Side-chain changes in a minibinder against Gp34.24

The target, Gp34.24 or a domain of it: MEKLHDAQYLTHDLIELTKAQSDALKNYFRHHDGDVYTAVGYICQNHGGLQGPGGAWGSLNEVPQSDLVQILLRGVYNVQPTYIQWLEERLEYFRGMEKEDKYETYGEVEILEEAIDRFQEAREQGTLY

The 80-residue starting binder: MSILEQLRELARKPDVSEEDAEEFLESNFALDPSLKRVAARKVKKIPKRARLRLLALLAQIKDPSLAEEAEEVVEEYRRR

Predicted starting complex, target first:
Amino acid sequence: MEKLHDAQYLTHDLIELTKAQSDALKNYFRHHDGDVYTAVGYICQNHGGLQGPGGAWGSLNEVPQSDLVQILLRGVYNVQPTYIQWLEERLEYFRGMEKEDKYETYGEVEILEEAIDRFQEAREQGTLY
Amino acid sequence: MSILEQLRELARKPDVSEEDAEEFLESNFALDPSLKRVAARKVKKIPKRARLRLLALLAQIKDPSLAEEAEEVVEEYRRR
């Protein structure tokens, strides 16, 4: 049985899904008993009208069909915002507030910079799971 | 006790002491000594009123899914 994995760290060539799309895809793949070829076949026949139990797959219709097929065949994808994207968005927010001089920051930029450095160091050393 | 419950307990106090903040850091960041050290240093330098906000950011860094709830705790504390 093949497993579908969301990656917590970024590579630039992985297809990115929203959280809702990731949840929908996991539900979809489980519904097809983790059978990649059955899951791919159903998408090829039904993309644009995917619904599933209670409409659980609806958000997948917004993902290009070719992207869904690629994700299923490769077995990996990224979920937006990734952890590092979240950190970088927060860092940019606080840097913007400091630049405007309208909001006193009290170490948020330095904390976020450290968290980003630590995450990137761990990824480079291969200690992330 | 969850990190969110710890934040809520700290928010009930008039001020977050250095000792309270250090206990929060030891409880939740023992496995990340570099971040813990940076955070501990900043807690000592910032005004007491800003400490909860910094600890709430650290909670979000540990688990971004807590962002809405952690920010709600900070906002309610600030209004007092």

The target site was mostly helical. Y83, W86, L87, F94, I111, L112 and A115 offered nonpolar surface, bordered by acidic E104, E108, E110 and E114, basic R90 and R118, and a loop carrying Y106 and G107. The binder met it mainly through helices 3 and 4.

Every structure and outcome here is a model's prediction, untested by experiment. Each design was built on, and compared with, the incumbent, the best design up to then. Changed residues always belong to the binder.

1. A39->R was predicted to bind far less strongly than the incumbent. A39, in helix 3, had only grazed target I111, and with arginine the complex could not be placed reliably. A long, charged side chain probably had no room beside that nonpolar residue.

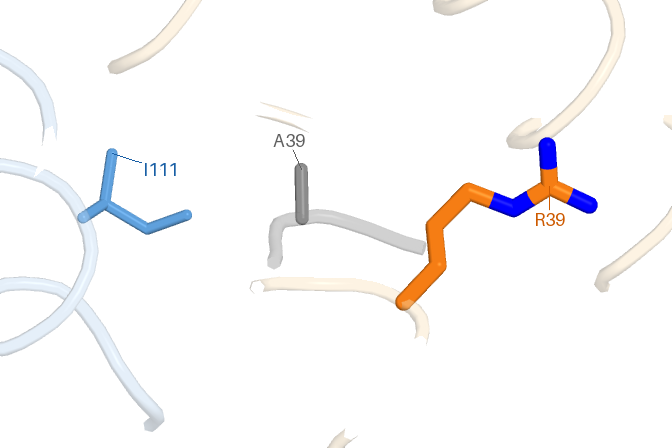
A39->R near target I111, overlaid on the earlier pose, with the old side chain gray, the new one orange and target residues blue. Throughout, dashed lines are the polar contacts of just the one model drawn; only those that persist from model to model count as bonds in the text.

2. Under A50->V and L57->E, both in helix 4, predicted binding was about the same, and the incumbent stayed. V50 lay against target Y106 as alanine had. L57 had touched target E108 and L112; E57 lost L112, reached F94 and I111, and formed a salt bridge with R90. That bridge may have offset the cost of putting charge on a nonpolar patch.

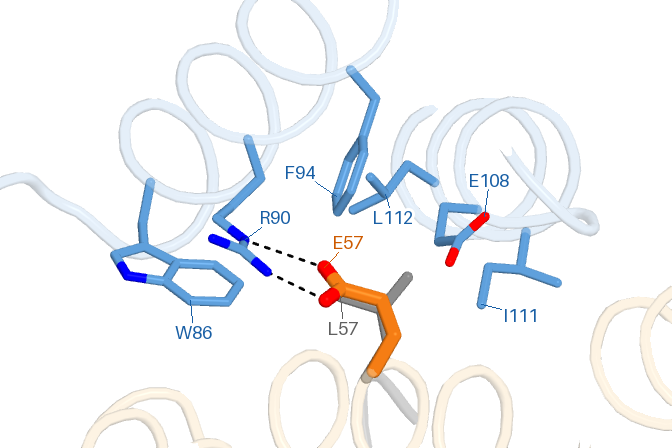
L57->E with target R90, F94, E108, I111 and L112.

3. The variant with L35->M and I61->L performed worse in the model. L35, in helix 3, had rested on target I111 and E114. I61, in helix 4, had contacted target L87, L112 and A115, with its backbone hydrogen-bonded to Y83. Both swaps kept nonpolar character, yet no dependable pose emerged, suggesting that shape mattered at one or both sites.

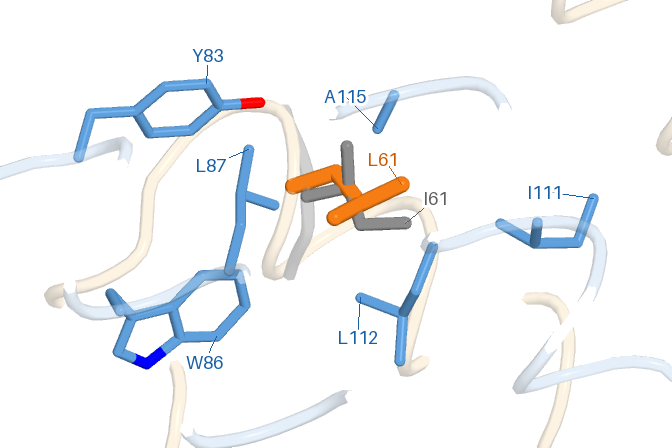
I61->L among target Y83, W86, L87, L112 and A115.

4. With S34->A and K42->R in helix 3, computed binding was enhanced, and this became the incumbent. A34 gave up serine's hydrogen bond to target E114. R42 kept lysine's contact with target G107 and its salt bridge to E110, while binder R41 and V38 also engaged E110. Alanine's helix preference or better pairing around that glutamate could have helped, but the two changes were not separated.

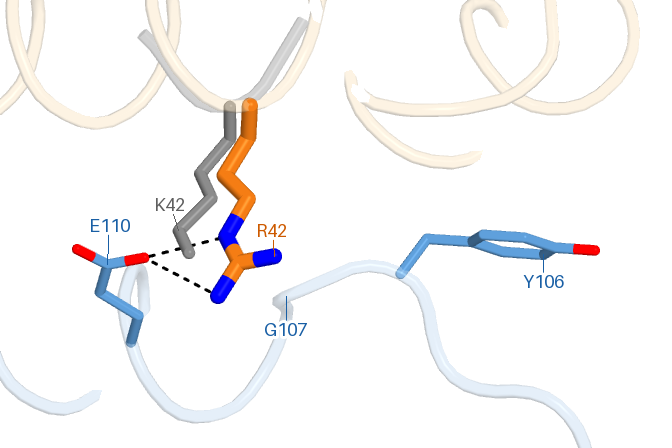
K42->R beside target Y106, G107 and E110.

5. For A50->R, the predicted change in binding was a decrease. Arginine still touched target Y106, but binder R49 lost its salt bridge to target E104, and R53 lost its hydrogen bond to that residue's backbone. Since valine had been tolerated in design 2, arginine's length or charge probably disturbed the fit against this loop.

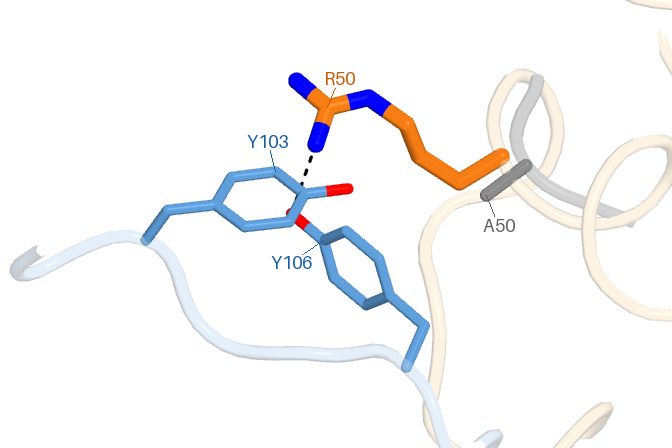
A50->R next to target Y103 and Y106.

6. Introduced together, R53->L and I61->L severely compromised the expected affinity, leaving no trustworthy pose. In helix 4, R53 had bonded to the target's E104 backbone, leaned on Y106 and paired with E108. Leucine could supply neither polar interaction, although the change at 61 may have shared the blame.

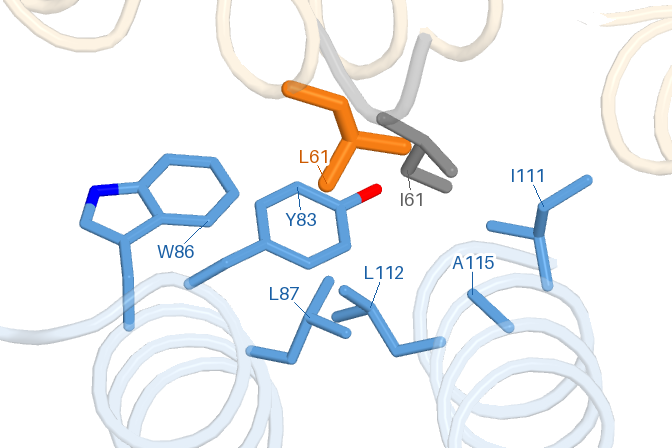
I61->L with target Y83, L87, L112 and A115.

7. I61->M alone appeared in the model to bind far more weakly. Methionine kept the backbone bond to target Y83 and contact with L87 and L112, but traded A115 for W86 and I111. Binder R49 also lost its bridge to target E104. The contacts hardly explained so large a drop; perhaps isoleucine's compact, branched shape seated the helix better than a flexible chain.

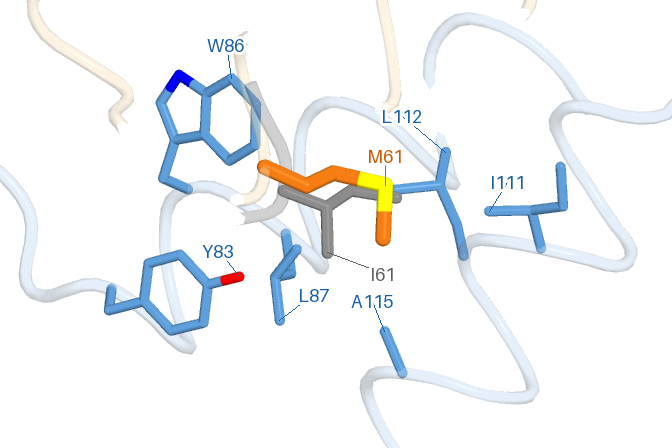
I61->M amid target W86, L87, I111, L112 and A115.

8. Under V38->H and I61->V, predicted binding was much worse. In helix 3, H38 kept valine's contacts with target E110 and I111 but lost E114, and binder R41 and R42 both lost their bridges to E110. V61 retained target Y83 and L87 but no longer reached L112 or A115. Histidine may have displaced its helix, while valine probably underfilled the pocket at 61.

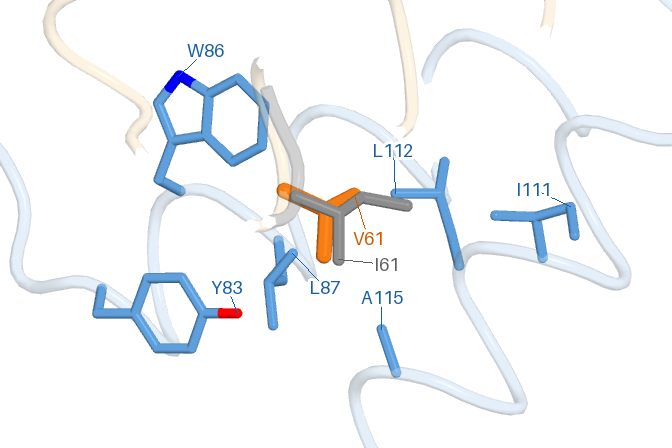
I61->V facing target Y83, L87, L112 and A115.

9. The L35->Y and L54->F variant performed on par with the incumbent in the model and was not kept. L35 had been touching target E114; tyrosine added I111, A115 and R118, plus a hydrogen bond to the I111 backbone. F54, in helix 4, met target I111 as leucine had. However, binder V38 and R41 lost target E110, and R42 lost G107, which may have cancelled the gains.

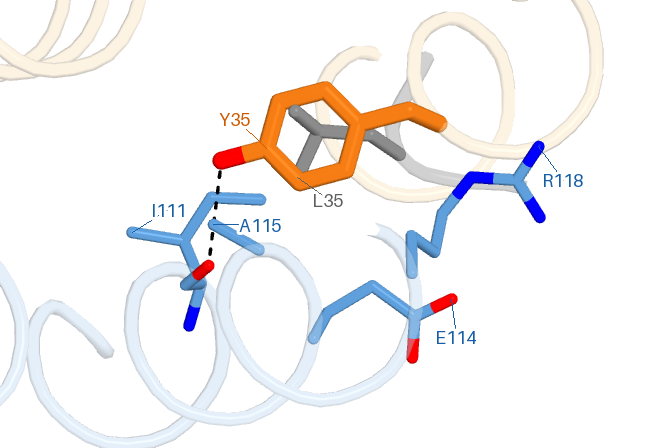
L35->Y along target I111, E114, A115 and R118.

10. With L35->T and L57->A, computed binding was sharply diminished and the pose became uncertain. Both changes shortened leucines, one against target E114 and the other against E108 and L112. Losing nonpolar bulk from both helices plausibly left gaps.

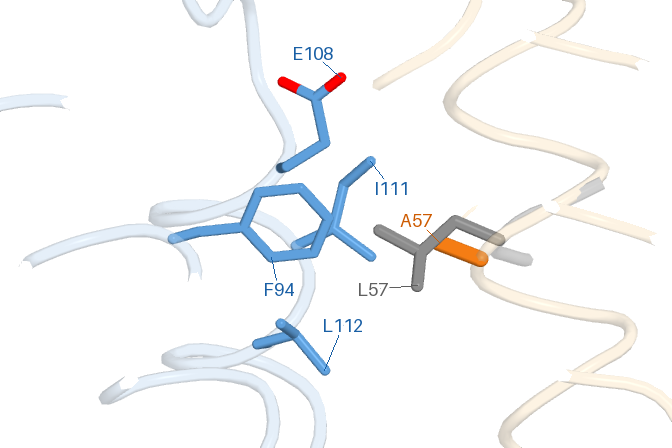
L57->A opposite target F94, E108, I111 and L112.

11. For D32->L and R49->K, the prediction was a large decrease in binding, with no reliable placement. D32, in the loop before helix 3, had just brushed target R118, while R49, in helix 4, had bridged to E104. Lysine kept the charge but has less reach, and leucine may have suited the loop poorly. Either could have been responsible.

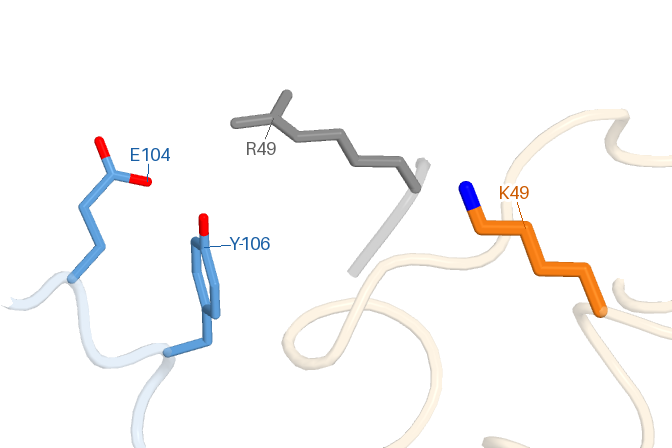
R49->K near target E104 and Y106, overlaid on the earlier pose.

12. Introduced alone, D32->N improved the predicted affinity and was carried forward. Asparagine settled against target R118, which aspartate had scarcely reached. Removing a negative charge beside an arginine might sound harmful, but there had been no salt bridge to lose, and a neutral amide may have suited the generally acidic surface better.

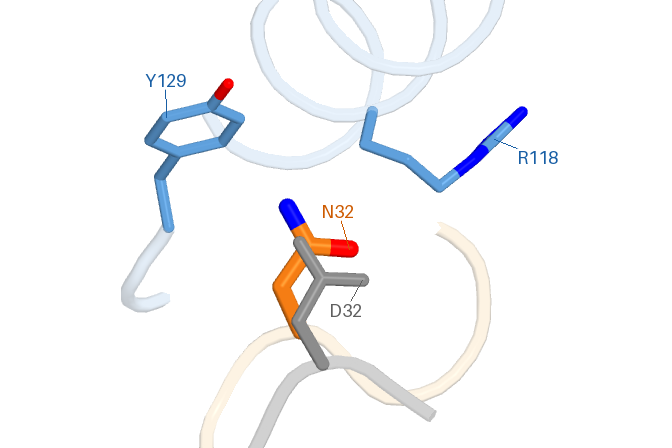
D32->N beside target R118 and Y129.

13. R41->Q seemed in the model to bind about as strongly as the incumbent, which stayed. This helix 3 position lost its salt bridge to target E110 and made no lasting contact instead. The bridge was apparently dispensable, perhaps because binder R42 paired with the same glutamate.

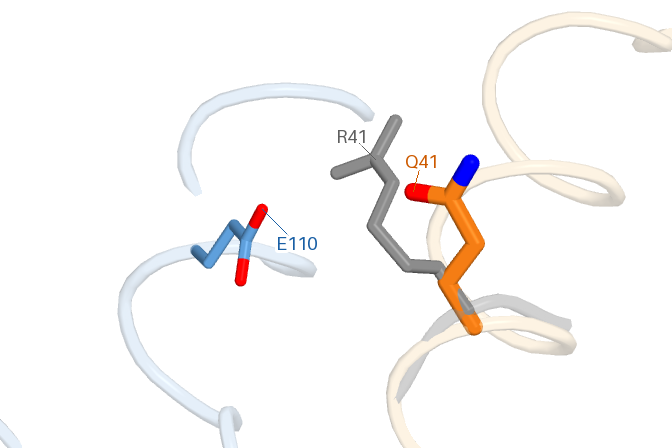
R41->Q near target E110.

14. Under A34->T and L35->P, predicted binding was far worse, and no convincing pose was found. A34 had rested against target R118, and L35 against I111, E114 and A115. Proline lacks a backbone NH and threonine is a poor helix former, so the pair may have distorted the start of helix 3.

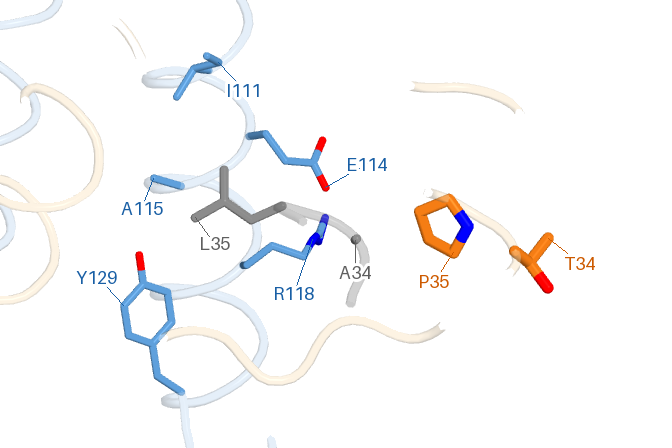
A34->T and L35->P near target I111, E114, A115 and R118, overlaid on the earlier pose.

15. The I46->T and L57->F variant performed better in the model and became the incumbent. T46, in the loop before helix 4, kept isoleucine's contact with target Y106. F57 retained target E108 and L112 and added F94 and I111, although binder I61 lost A115. The ring's wider coverage of the nonpolar patch was a plausible cause, but it was never tested without T46.

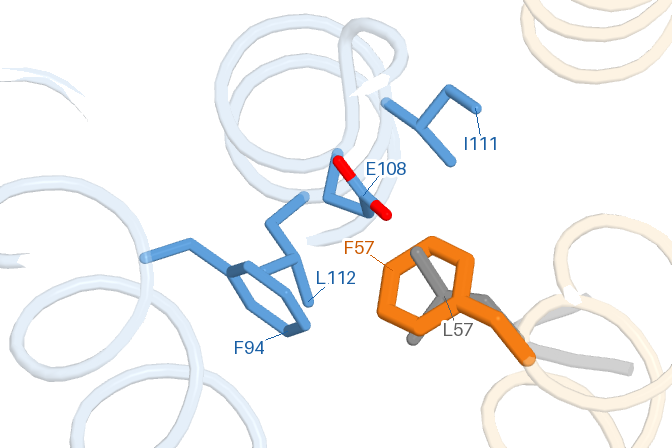
L57->F against target F94, E108, I111 and L112.

16. With V38->E and F57->R, computed binding was greatly diminished and the binder could not be positioned with confidence. Glutamate put negative charge where valine had sat among target E110, I111 and E114. Arginine replaced the ring on target F94 and L112 and brought positive charge near R90. Repulsion and lost packing were plausible at both sites.

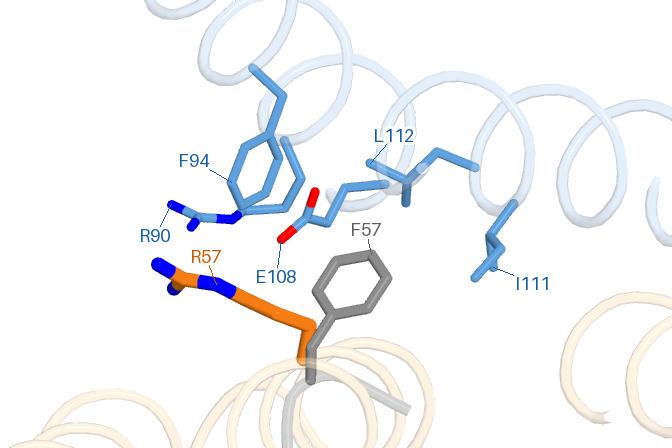
F57->R with target R90, F94, E108, I111 and L112.

17. For A34->M, the predicted change in binding was negligible, so alanine stayed. Methionine touched target R118 just as alanine had, and its extra length found no new partner.

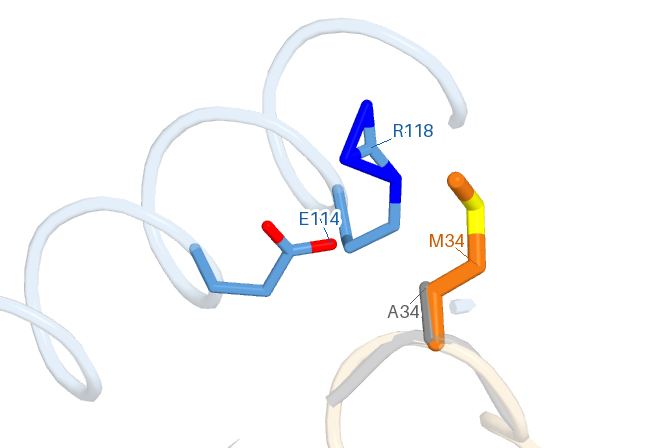
A34->M beside target E114 and R118.

The best overall was design 15, carrying D32->N, S34->A, K42->R, I46->T and L57->F. It was predicted to bind far better than the start, with a confidently modelled interface.

Its sequence: MSILEQLRELARKPDVSEEDAEEFLESNFALNPALKRVAARRVKKTPKRARLRLLAFLAQIKDPSLAEEAEEVVEEYRRR

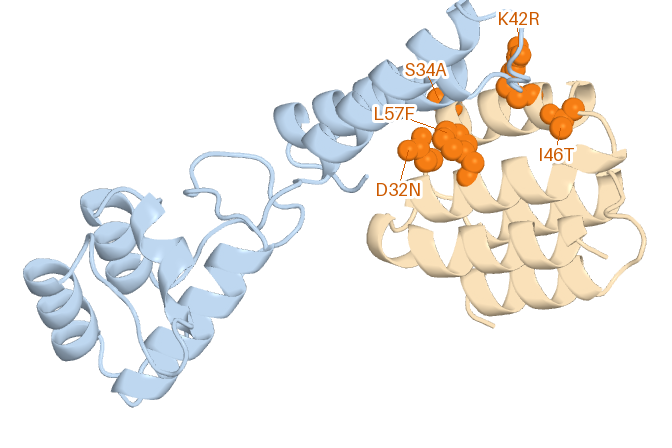
The final complex, with the target pale blue, the binder pale orange and side chains that differ from the start as orange spheres.

For this target, the predictions favored a closely fitted nonpolar center. That meant isoleucine at binder position 61, near target Y83, W86 and L112, since every design that replaced it fared worse. The best design also had phenylalanine at 57 over target F94, I111 and L112, valine at 38 and leucine at 35, where tyrosine was tolerated.

Around that center, the models favored arginines at binder 42, facing target E110, and at 49 and 53, facing E104, though none was changed in isolation. Neutral asparagine suited binder 32 beside target R118, and a small residue suited 50 against Y106. Positions 34 and 41 allowed some freedom.

The clearest changes to avoid were arginine at binder 39 or 50 and methionine at 61. Paired changes also cautioned against proline in helix 3, histidine or glutamate at 38, and alanine or arginine at 57.